# Substitutions in a minibinder against a histone acetyltransferase

The surface covered by the binder lay on two helices of the target, a histone acetyltransferase, and combined leucines, alanines and aromatic residues with charged and polar side chains. A 63-residue minibinder addressed it with two helices of its own.

Target sequence: MKVNIADLHPTQLYLSEKKLQDIQMLYQSAETNQVDPISILAFGDCLLITDGHHRAYQALLAGRDTISAEWDRDGGDELYHLYAQACEERKIYSVFDLEDRILAQDGYEAKWYNWCDGFNQAATLLLKR

Starting binder: DLELARRIFRGLFRNWDRIDREGPDDVDFDDVIDFDALGLDPETEAEIKRDLREFLHRVFGSV

Backbone model:
């Protein structure tokens, strides 16, 4: 299905420059029909991105209003709600708000993956309580 | 318990720059999270504080 990019809410604090470059090359090749749909989750009036932040960002830069999306198969992992909250506390409400959070790949791995490892562990324990 | 997690992380995230500046060992969780409003027994509260310190060490520390 097609969704408005403006309705997408991030669940990541950072983007990888390398991943963005890889997606940009797909759009330049005119093979945009080969770009997989992003994964989304309904949350209030928003659509949370559960997979595909880099695809959504590149679609926005390409001047697109919409992107192909599909519902996340797990149907609502509560962990993504907490990631969305983390984004909101950093004033990240839309795909456009990630423009100042693009990191080189090794910085992305060091900052984002370590953050996720710690956050996933603590959040999972709290969700189970 | 999603609401418990939301309240706890809200306290941490609203104070994130201060925590980053002061370091993971110096944060007093009672200053950033209203544990009295959460209605937790003292043992559960202590366990949560321990888990949160581990999270902060993973993100900010090199211990």
């Amino acid at each position: 299905m097609k969704v408005n990019i403006a309705d997408l809410h991030p669940t990541q604090l950072y983007l990888s420059e390398k991943k963005l470059q890889d997606i940009q090359m797909l759009y330049q090749s005119a093979e945009t029909n080969q770009v997989d749909p992003i994964s989304i989750l309904a949350f209030g009036d928003c659509l949370l991105i559960t997979d595909g932040h880099h695809r959504a960002y590149q679609a926005l830069l390409a001047g697109r209003d919409t992107i192909s999306a599909e519902w996340d198969r797990d149907g609502g992992d509560e962990l993504y709600h907490l990631y969305a909250q983390a984004c909101e506390e950093r004033k990240i409400y839309s795909v456009f708000d990630l423009e100042d959070r693009i990191l080189a790949q090794d910085g992305y791995e060091a900052k984002w993956y370590n953050w996720c490892d710690g956050f996933n562990q603590a959040a999972t324990l709290l969700l189970k309580r | 318990d999603l609401e418990l997690a939301r309240r706890i992380f809200r306290g941490l995230f609203r104070n994130w720059d201060r925590i980053d500046r002061e370091g993971p060992d110096d944060v007093d969780f009672d200053d950033v999270i209203d544990f009295d409003a959460l209605g937790l027994d003292p043992e559960t509260e202590a366990e949560i504080k321990r888990d949160l310190r581990e999270f902060l060490h993973r993100v900010f520390g090199s211990v």

All structures and effects on binding described here came from computation rather than measurement. Each variant was compared with the baseline, the best design up to that point.

## D1S

Binder D1, in the N-terminal loop, made a backbone hydrogen bond with target L127. As long as D1S was included, the binder was predicted to outbind the baseline. The serine's backbone bonded to target L126 and R129 as well as L127, suggesting that a small, neutral residue let the terminus settle closer. D1S was carried forward.

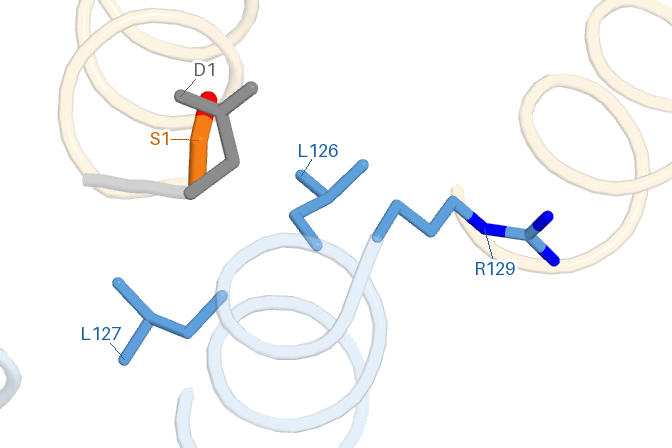
D1S near target L126, L127 and R129, with the old side chain gray, the new one orange and target residues blue. Here and below, any dashes link polar atoms that lie close in one sampled model; the text counts only contacts that most of the models share.

## F9I and R14D

In binder helix 1, F9 lay among target L82, F119, A122, A123 and L126, while R14 grazed target E89. For this variant, predicted affinity fell sharply. No reliable complex emerged. The β-branched isoleucine may have fitted poorly, or the aspartate may have repelled E89.

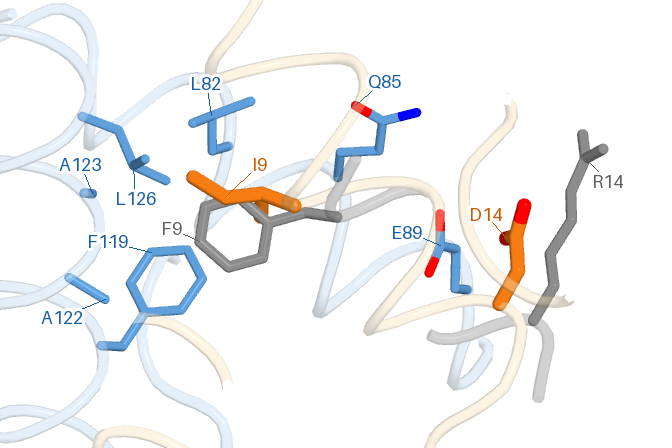
F9I and R14D with target L82, E89, F119 and L126.

## D20E and D51A

Binder D20, in helix 1, had no persistent target contact, whereas D51, in helix 2, rested against target L125. In the model, this variant engaged the target more strongly than the baseline did. E20 stayed clear, A51 lightly touched target A122 and L125, and binder E47 gained contact with L125. Removing a charge from beside nonpolar residues plausibly helped, although neither substitution was tested alone. Both entered the baseline.

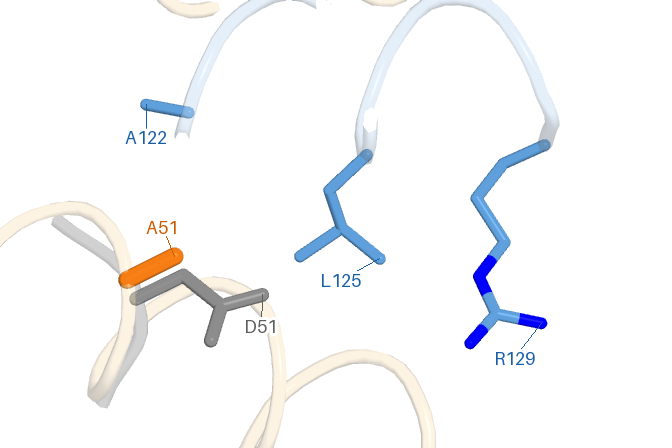
D51A with target A122, L125 and R129.

## A5F

Binder A5, in helix 1, nestled against target L82 and L126. With A5F included, the binder was expected to underperform the baseline by a wide margin. It could not be placed with confidence, probably because the ring needed more room than the leucines allowed.

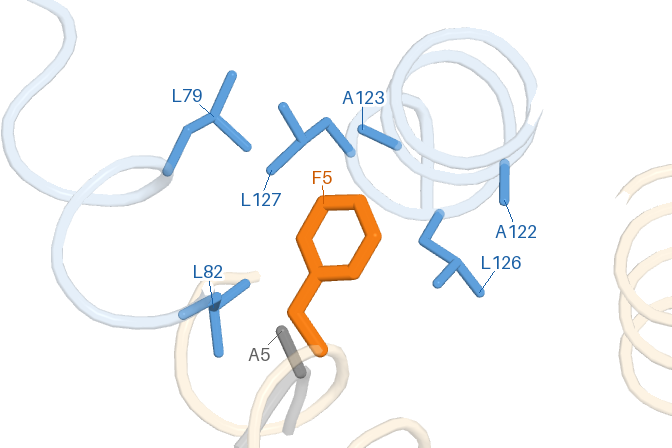
A5F with target L82, A123, L126 and L127.

## F13P and I48S

Binder F13, in helix 1, touched target A86, E89, W115 and F119, and I48, in helix 2, touched target L126. Computed affinity dropped steeply, and the binding mode became uncertain. Both substitutions removed nonpolar bulk, and proline could also have disrupted the helix.

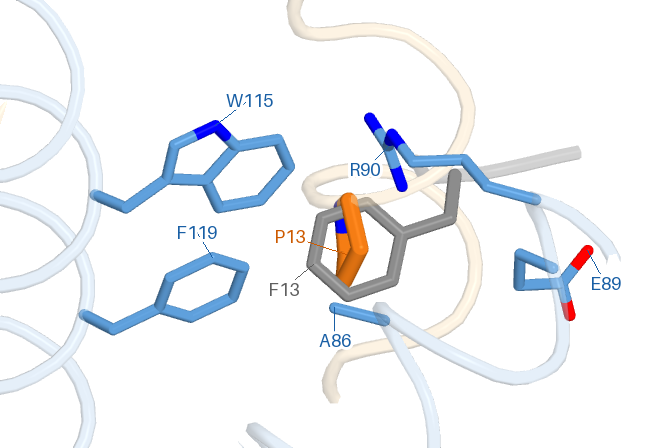
F13P with target A86, E89, W115 and F119.

## L4V, R14P and F55K

In binder helix 1, L4 met target L126 and R129, and R14 skimmed target E89. In helix 2, F55 covered target W115, G118 and F119. This variant was predicted to engage the target far less strongly than the baseline, with no dependable arrangement. A shorter side chain, a helical proline and a charge on a hydrophobic patch were all possible causes.

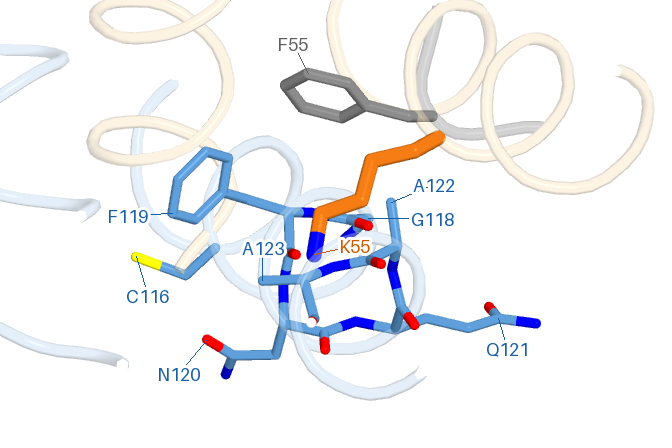
F55K, overlaid on the baseline pose, with target G118, F119 and A122.

## A5I, R6S and E47D

Binder A5 sat against target L82 and L126, and R6 contacted target Q85, including through a backbone hydrogen bond. Binder E47, in helix 2, touched target L125 and formed a salt bridge with R129. With these substitutions, the binder was expected to fall far short of the baseline. No credible complex formed. Crowding at position 5 would agree with A5F, but the other, shortened side chains may also have lost their partners.

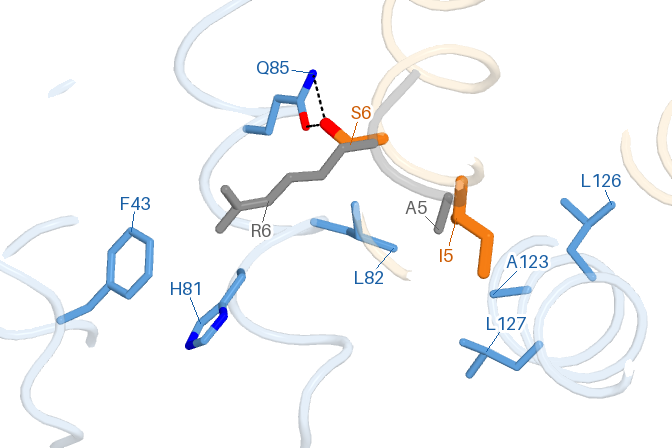
A5I and R6S with target L82, Q85, L126 and L127.

## R58K

Binder R58, in helix 2, lay against target D117 and G118 and formed a salt bridge with D117. For the R58K variant, predicted affinity stayed level. Lysine preserved these interactions, suggesting that either positive side chain sufficed. The baseline kept arginine.

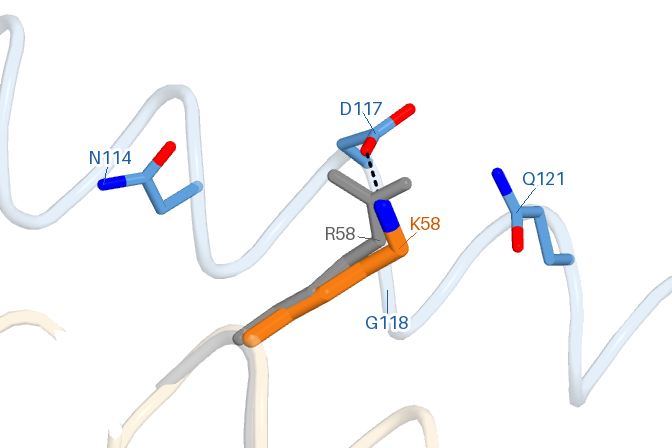
R58K with target D117 and G118.

## L2R, F13W and F55L

Binder L2, in helix 1, contacted target E78, L82 and L127, while binder F13 and F55 both bore on target W115 and F119. Modelled binding was much weaker than the baseline's, and no position on the target was convincing. Charge beside the leucines, an oversized ring at 13 or a lost ring at 55 could each have contributed.

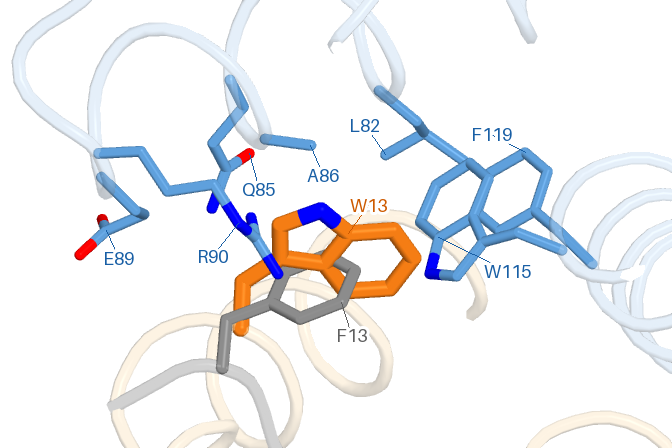
F13W with target A86, E89, W115 and F119.

## L4D and F55T

Binder L4 leaned on target L126 and R129, and F55 on target W115, G118 and F119. With L4D and F55T, the binder was predicted to underperform the baseline severely. The complex was again unresolved, perhaps because small polar residues could not cover these largely nonpolar patches.

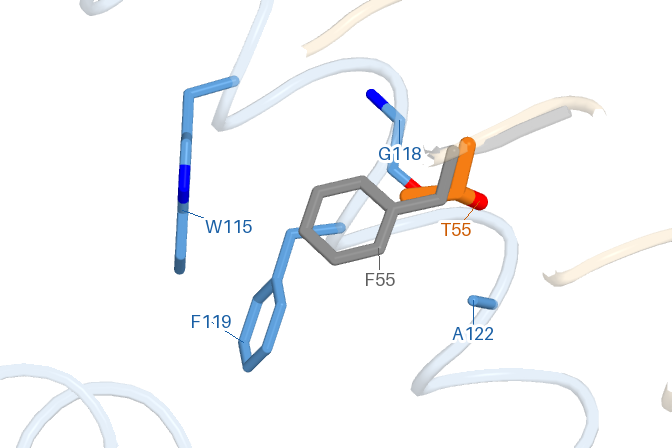
F55T, overlaid on the baseline pose, with target W115, G118 and F119.

## I8M and R10N

In binder helix 1, I8 touched target L126, and R10 brushed target Q85 and E89. Predicted affinity fell. M8 reached target A122 as well as L126, while N10 only grazed Q85. Binder L2, A5 and L40 gained contact with target H81, L127 and L126, respectively, but binder L4, R6 and F9 lost packing against target R129, Q85 and A122. Helix 1 seemed to have shifted, though this mixed exchange did not clearly explain the decline.

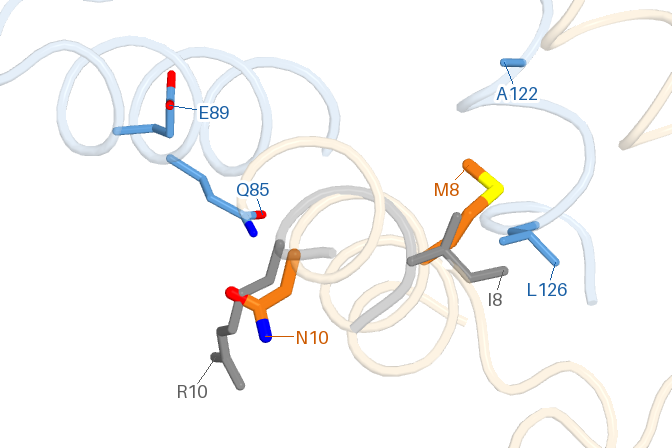
I8M and R10N with target Q85, E89, A122 and L126.

## F9L and R14Y

Binder F9 occupied the hydrophobic patch between the target helices, and R14 lay just within reach of target E89. In the model, this variant engaged the target less strongly than the baseline did. L9 kept target L82, F119 and L126 but lost A122 and A123, and binder L4 lost target L126. Y14 still grazed E89. Either looser packing or the missing positive charge could have been responsible.

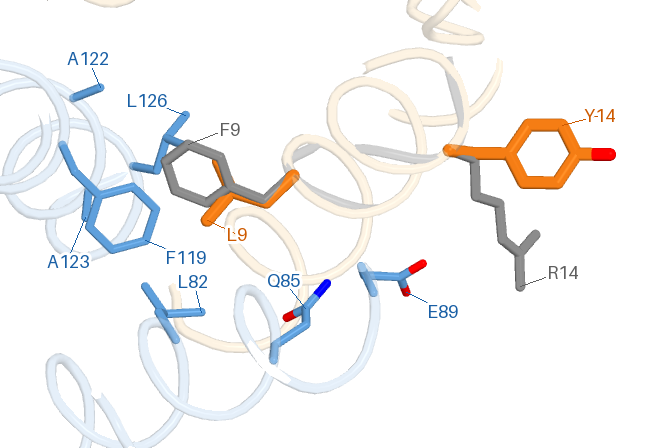
F9L and R14Y with target L82, E89, F119, A122 and A123.

## L40V, E54N and V59A

Binder L40, in a loop, made no lasting target contact. In helix 2, E54 skimmed target Q121 and V59 rested on target W115. With these substitutions, the binder was expected to outbind the baseline. V40 remained off the interface, N54 hydrogen-bonded to Q121, A59 retained only a light touch on W115, and binder A51 settled against target A122. The new bond and a closer helix may have helped, though no substitution was isolated. All three were carried forward.

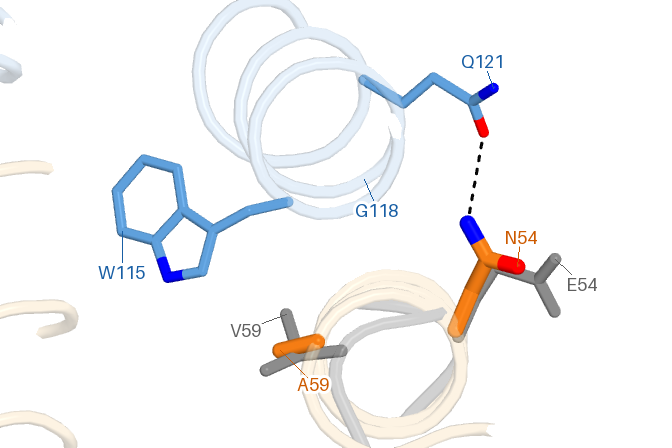
E54N and V59A with target W115, G118 and Q121.

## A51R and F55L

Binder A51 now sat on target A122, and F55 still covered target W115, G118 and F119. Computed affinity fell heavily, leaving no trustworthy complex. Arginine probably overfilled a tight site, and leucine may have been a poor replacement for the ring.

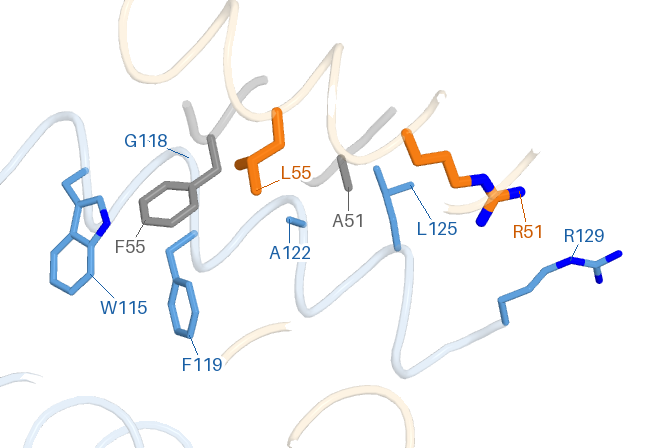
A51R and F55L with target W115, F119, A122 and L125.

## F9L and R58K

Binder F9 spanned target L82, F119, A122, A123 and L126, while R58 paired with target D117 and touched G118. This variant was predicted to engage the target about as strongly as the baseline did. K58 kept the salt bridge, L9 again lost the target alanines, and binder L4 lost target L126. Leucine thus seemed tolerable, casting suspicion on R14Y in the earlier pairing, although the baselines differed. Neither substitution was adopted.

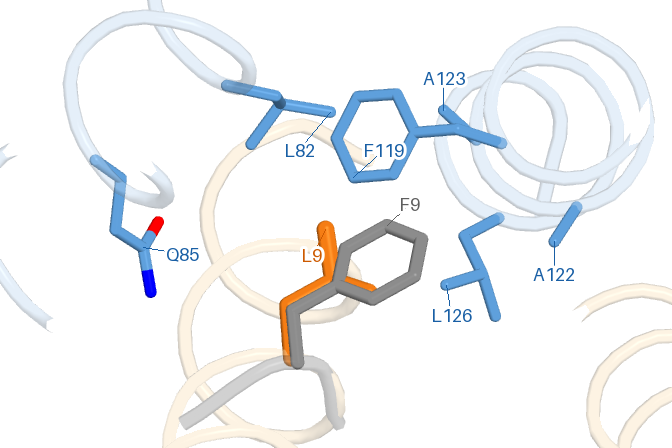
F9L with target L82, F119, A122, A123 and L126.

## F9L, E43G and T44S

Binder F9 held the same patch. In helix 2, E43 had no steady partner and T44 touched target R129. With these substitutions, the binder was expected to track the baseline closely. G43 stayed clear, S44 only brushed R129, and L9 kept target L82, F119 and L126. Binder A5 gained target L127, while binder L4 lost target L126. The main hydrophobic contacts apparently sufficed, and the baseline was unchanged.

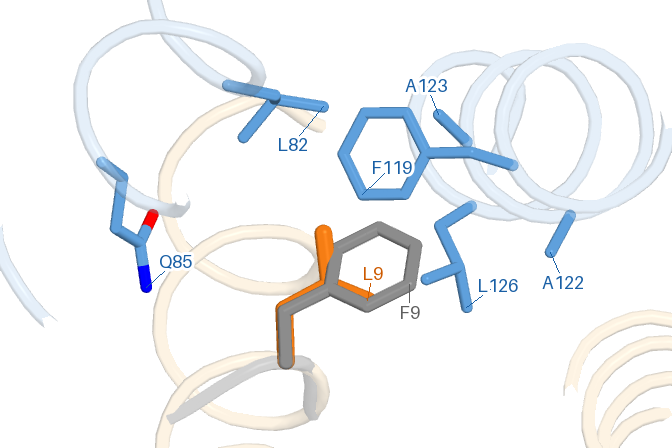
F9L with target L82, Q85, F119 and L126.

## The resulting design and the target's preferences

The best design combined D1S, D20E, L40V, D51A, E54N and V59A. It had a confidently modelled interface and was predicted to bind far better than the starting binder.

Final binder: SLELARRIFRGLFRNWDRIEREGPDDVDFDDVIDFDALGVDPETEAEIKRALRNFLHRAFGSV

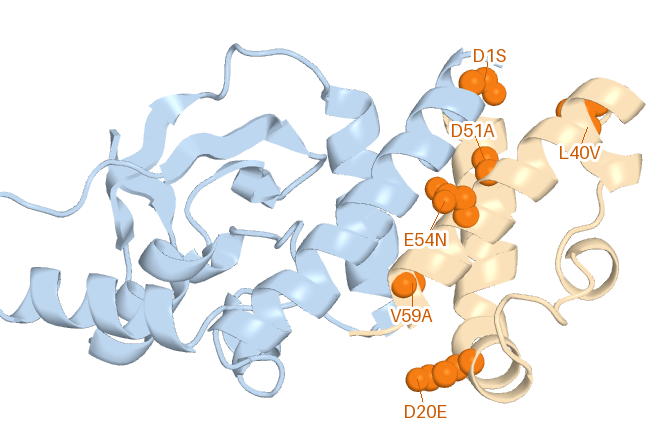
The final complex, with the target pale blue, the binder pale orange and substituted side chains as orange spheres.

The predictions favored a hydrophobic core over target L82, W115, F119 and L126. It rested on phenylalanines at binder positions 9, 13 and 55, supported by L2, L4, I8 and I48. Position 9 tolerated leucine, whereas every variant altering 13 or 55 fared far worse, always alongside other substitutions. Alanine suited the close approaches at binder positions 5 and 51.

Around that core, the predictions favored serine at binder position 1, arginine or lysine at 58 opposite target D117 and, less certainly, asparagine at 54 opposite target Q121 and arginine at 14 near target E89. They argued against bulk at position 5 and, on the evidence of combined substitutions, against bulk at 51, proline within helix 1, and charged or small polar residues in the hydrophobic core.